# Mutating a nanobody against a FeoA family protein

A binder at this site must deal with mixed chemistry: nonpolar side chains lie among charged ones, along strands and loops that expose polar backbone. Covering nonpolar surface is favorable, but burying a polar group without a partner is costly. The target is a FeoA family protein from Sediminispirochaeta, and the binder is a nanobody (VHH). All structures and effects described come from a prediction model and may not reflect real binding.

Target sequence: MGQLKEFRAGDNGTVIGFAPGSAQWKSRLLAMGMTVGTAFQVERVAPLGDPVEIMVRGSRITLRKGEAEALLVERRVS

Starting nanobody: QVQLQESGGGLVQPGGSLRLSCAASGLISSTYIMSWYRQAPGKERELVATTYSTDPMPQYADSVKGRFTISRDNAKNTVSLQMNSLKPEDTAVYYCNLIEFIRGRYYRYWGQGTQVTVSS

Numbering is sequential along each chain, not by an antibody scheme. Each mutant is built on and compared with the working design, the best so far.

In the starting model, the nanobody's CDR2 loop hydrogen-bonds through Y52 to the backbone of target F18 and forms a salt bridge from D55 to target K26. In CDR3, F101 rests on target P20 and L72, Y106 on target M1 and L72, and R108 pairs with target E74.

## Q59->I

Q59->I, in CDR2, ranks lower. The glutamine lies against target V36, which might seem to invite a nonpolar neighbor, yet the mutant cannot be placed reliably. Isoleucine's branched shape or lack of an amide may be the problem.

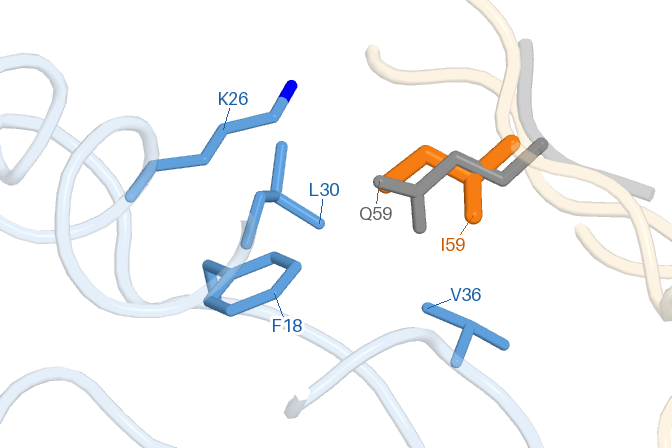
Q59->I near target F18, K26, L30 and V36, with the old side chain gray, the new one orange and target residues blue. In every panel, a dashed line is a polar contact in that particular model; a bond that most other predictions lack is treated as absent in the text.

## I33->V and Y52->V

Together, I33->V and Y52->V are expected to hurt. I33, in CDR1, only grazes target G17, F18 and L72, while Y52 makes the backbone hydrogen bond. Both side chains shrink and the binding pose becomes uncertain, so neither can be singled out.

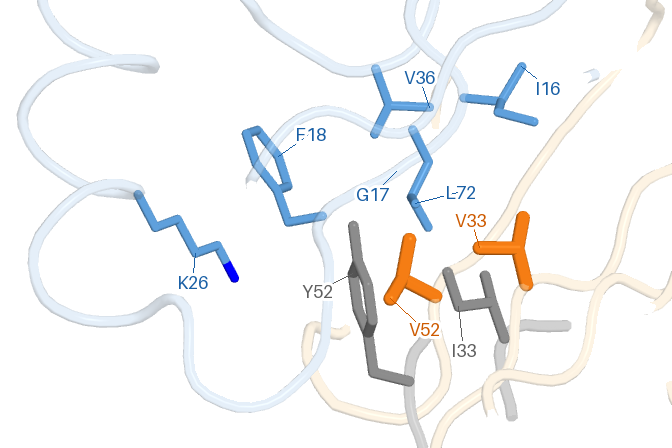
I33->V and Y52->V near target G17, F18 and L72.

## D55->N, Y106->I and R108->Q

The predicted effect of D55->N, Y106->I and R108->Q is negative. The neutral amides cannot form salt bridges with target K26 and E74, and the ring against target M1 and L72 goes too. Lost charge pairing is a plausible cause, but no dependable pose emerges to check.

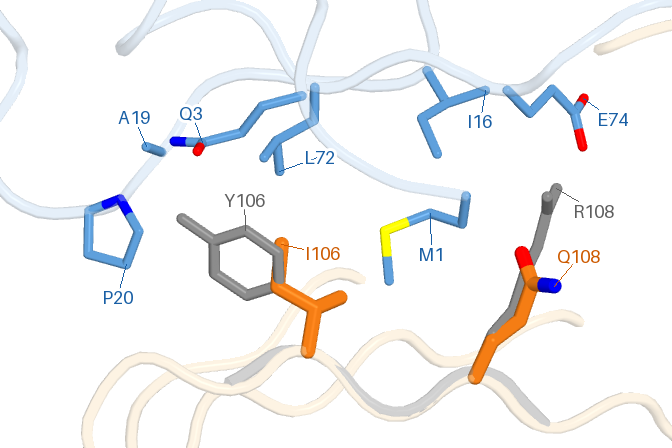
Y106->I and R108->Q, overlaid on the earlier design's pose, near target M1, L72 and E74.

## D55->E and Y106->V

With D55->E and Y106->V, the ranking hardly moves. Glutamate retains the charge that could pair with target K26, while valine offers less surface than tyrosine. The model is unsure of the pose, and the working design stands.

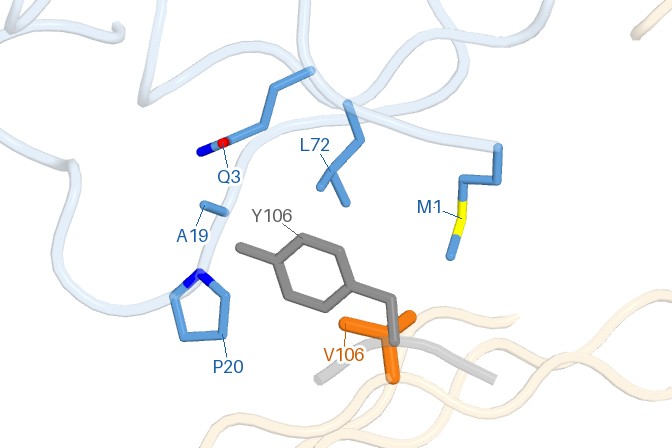
Y106->V near target M1 and L72.

## F101->W

F101->W ranks about level. Tryptophan is a larger aromatic than the phenylalanine touching target P20 and L72, but its placement is unresolved and the extra bulk brings no evident gain.

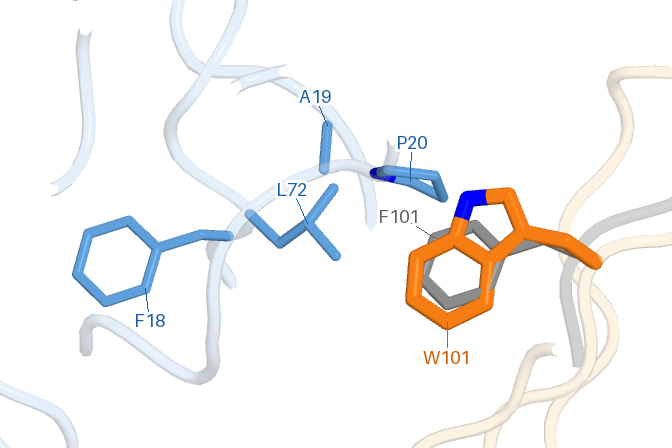
F101->W near target P20 and L72.

## Y52->V and F101->Y

The mutant combining Y52->V and F101->Y ranks lower. It removes the tyrosine bonded to target F18 and adds a hydroxyl to the ring beside target P20 and L72, leaving no trustworthy pose. Y52->V has now appeared in two losing mutants, which casts suspicion on it without isolating it.

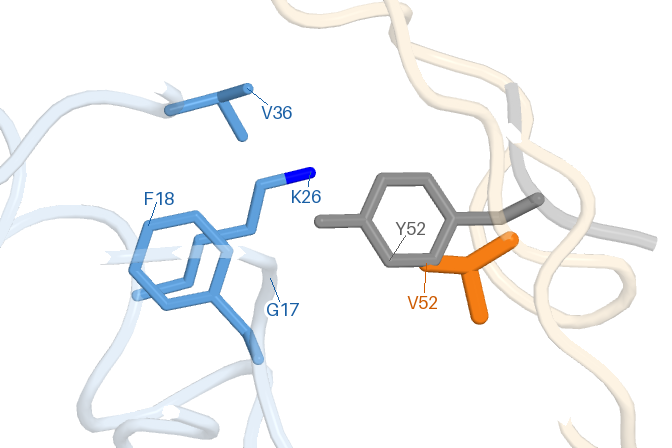
Y52->V near target G17 and F18.

## Y106->E and R108->G

Y106->E with R108->G is expected to hurt. CDR3 trades a ring against nonpolar target residues for an acid, and loses the arginine paired with target E74. Either could matter, and the geometry is too uncertain to say which.

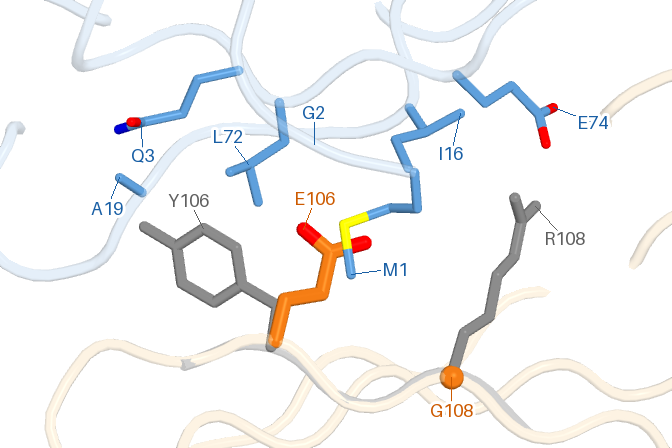
Y106->E and R108->G, overlaid on the earlier design's pose, near target M1, L72 and E74.

## Y106->I

Alone, Y106->I has essentially no predicted effect and is not kept. Isoleucine still touches target M1, though no longer L72. The ring therefore seems dispensable, which points to the lost charges, or the combination, in the earlier triple mutant.

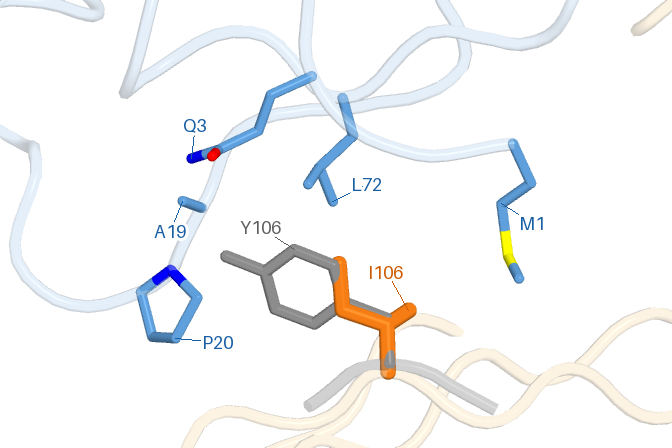
Y106->I near target M1 and L72.

## I33->T and Y52->H

The pair I33->T and Y52->H ranks lower. It puts a polar group near target F18 and L72 and a smaller, more polar ring in the tyrosine's place. Poorer nonpolar packing is possible, though the model settles on no clear arrangement.

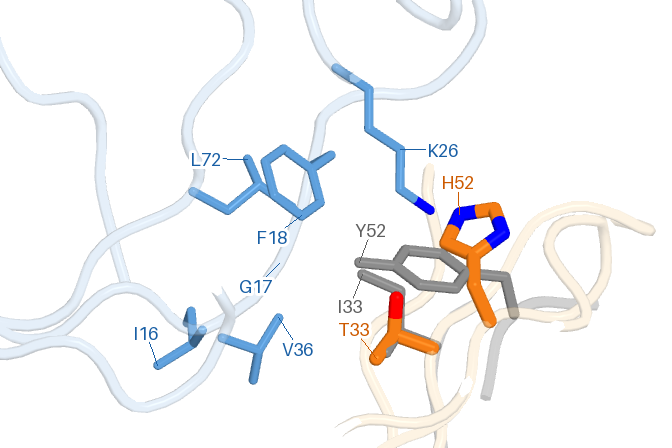
I33->T and Y52->H near target G17, F18 and L72.

## T54->F

T54->F ranks far higher and becomes the working design. The CDR2 threonine has no consistent contact, whereas phenylalanine lies against target A19 and P20. Aromatic rings pack well on proline, and covering this nonpolar patch probably explains the gain.

The surroundings adjust too. Framework L47 reaches target I16, Q59 meets target F18 and D55 now also packs against target K26, while F101 leaves target L72.

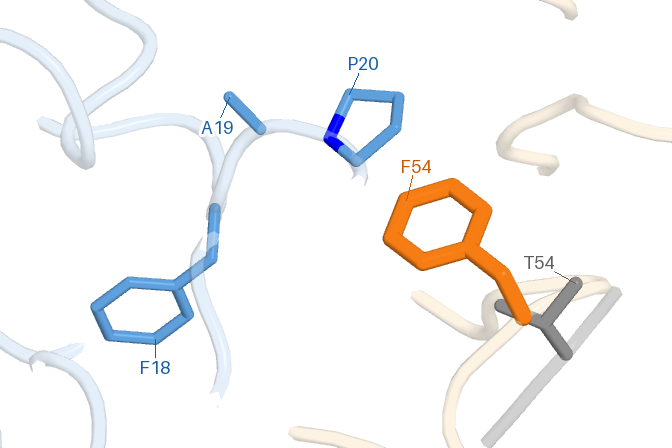
T54->F near target F18, A19 and P20.

## D55->Y and M57->D

D55->Y and M57->D have a positive predicted effect, and both are carried forward. Position 55 gives up its salt bridge, but tyrosine fits against target F18, A19, A23 and K26 and hydrogen-bonds to the backbone of target A19, S22 and A23. Position 57 only brushes target K26, before and after. The contacts suggest that tyrosine drives the gain, although the two mutations arrive together.

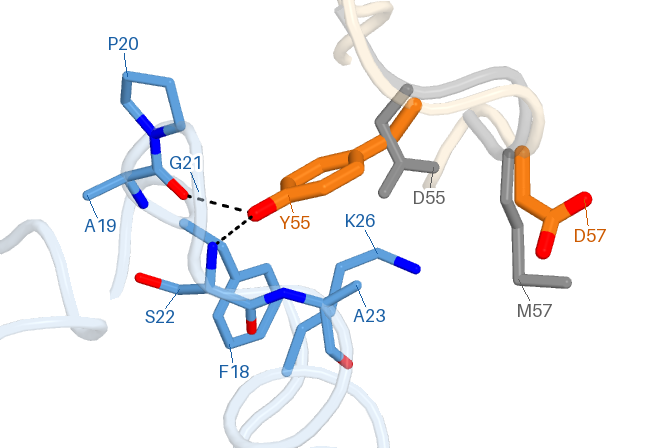
D55->Y and M57->D near target F18, A19, S22, A23 and K26.

## T50->V, P56->D and Y106->R

T50->V, P56->D and Y106->R together rank higher, giving a new working design. In CDR2, threonine 50 only skims target I16 and V36, while valine, with a methyl for the hydroxyl, packs against V36. Position 56 makes no lasting contact either way, and R106 touches target M1 as the tyrosine did. The closer nonpolar fit may help, but the credit cannot be divided.

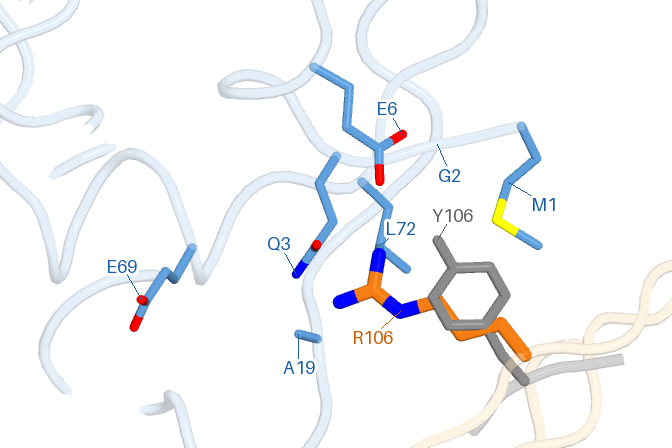
Y106->R near target M1, E69 and L72.

## Y52->F

Y52->F is expected to make little difference, so tyrosine stays. Phenylalanine loses the hydrogen bond to target F18 but still packs against it and adds target G17. In this design, the ring appears to matter more than its hydroxyl.

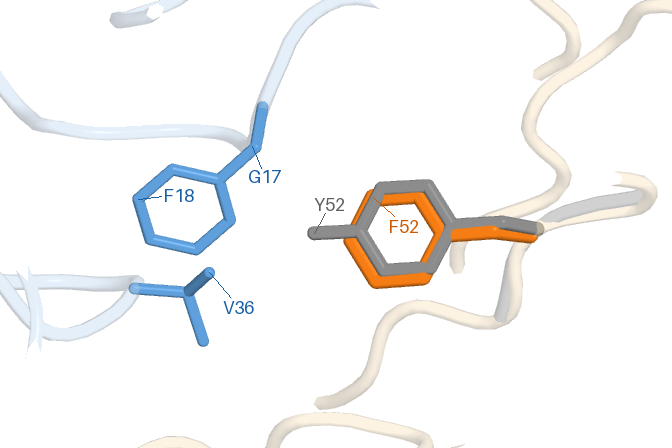
Y52->F near target G17 and F18.

## Y55->D

The reversion Y55->D ranks lower. Aspartate restores the salt bridge to target K26, and D57 gains packing and a backbone hydrogen bond with that lysine. These apparently cannot replace tyrosine's packing and hydrogen bonds, supporting its role in the earlier gain.

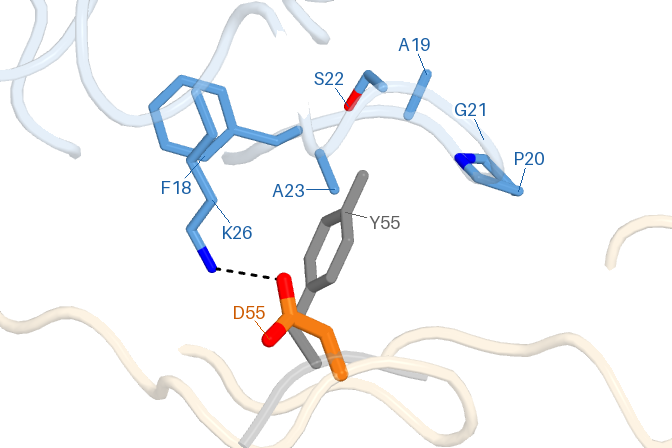
Y55->D near target F18, A19, S22, A23 and K26.

## Y55->I

Y55->I is expected to hurt. Isoleucine keeps only the contact with target K26, although Y52 picks up target G17. Nonpolar character alone seems insufficient without tyrosine's reach and hydrogen bonding.

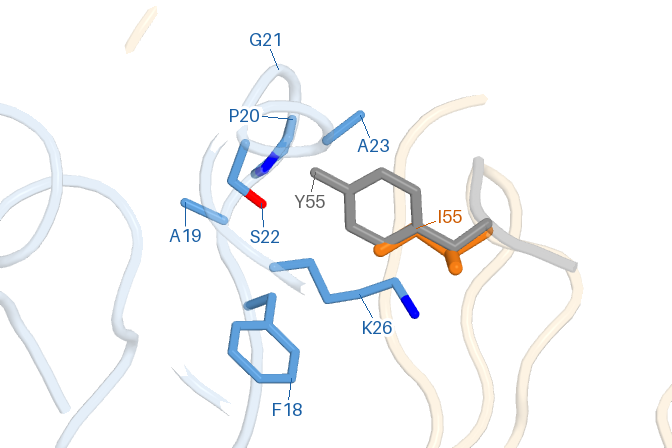
Y55->I near target F18, A23 and K26.

## Y55->K

For Y55->K, the predicted effect is negative. Tyrosine's contacts disappear, and a positive charge sits close to target K26. Repulsion probably adds to the cost of losing the ring.

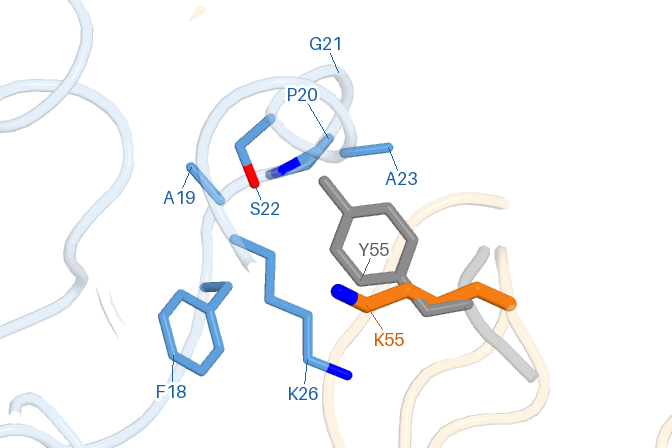
Y55->K near target A23 and K26.

## R106->K

R106->K leaves the ranking about unchanged and is not adopted. Lysine keeps the charge and the contact with target M1, and also reaches target L72, to no apparent benefit.

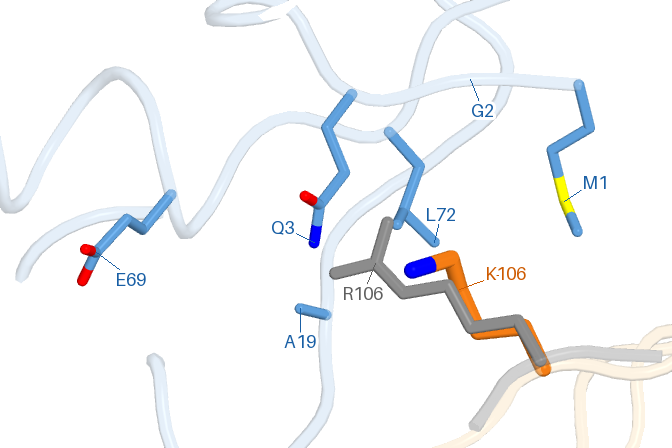
R106->K near target M1 and L72.

## The resulting design

The best design overall carries T50->V, T54->F, D55->Y, P56->D, M57->D and Y106->R. It ranks far higher than the start, and its interface is predicted with confidence. In this model, D57 forms a salt bridge with target K26.

Final nanobody: QVQLQESGGGLVQPGGSLRLSCAASGLISSTYIMSWYRQAPGKERELVAVTYSFYDDPQYADSVKGRFTISRDNAKNTVSLQMNSLKPEDTAVYYCNLIEFIRGRRYRYWGQGTQVTVSS

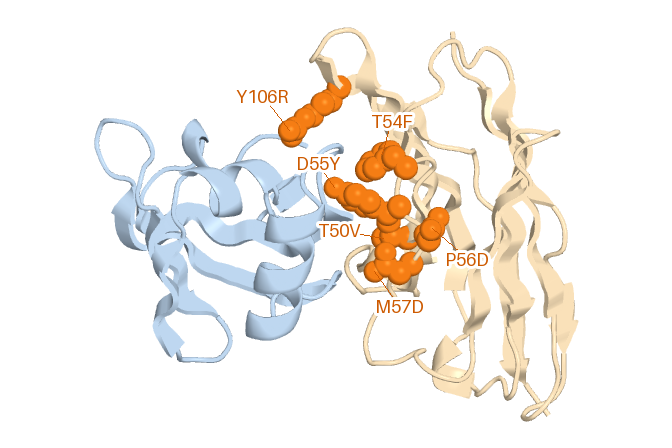
The whole final complex, with the target pale blue, the nanobody pale orange and side chains that differ from the start as orange spheres.

## What this target wants from a binder

The predictions chiefly favor CDR2 aromatics along the target stretch from F18 to K26: phenylalanine at 54 to cover target A19 and P20, tyrosine at 55 to combine packing with backbone hydrogen bonds, and tyrosine or phenylalanine at 52 against target F18.

Around these, the model places nanobody L47, V50 and Q59 on target V36, and T31 and F101 on target P20. Nanobody D57 and R108 supply opposite charges for target K26 and E74, though neither is tested alone. Position 106, beside target M1, tolerates varied side chains with substantial hydrocarbon portions.

The predictions disfavor isoleucine at 59 and aspartate, isoleucine or lysine at 55. With less certainty, because other mutations accompany them, they also argue against valine or histidine at 52 and against removing the charge at 108.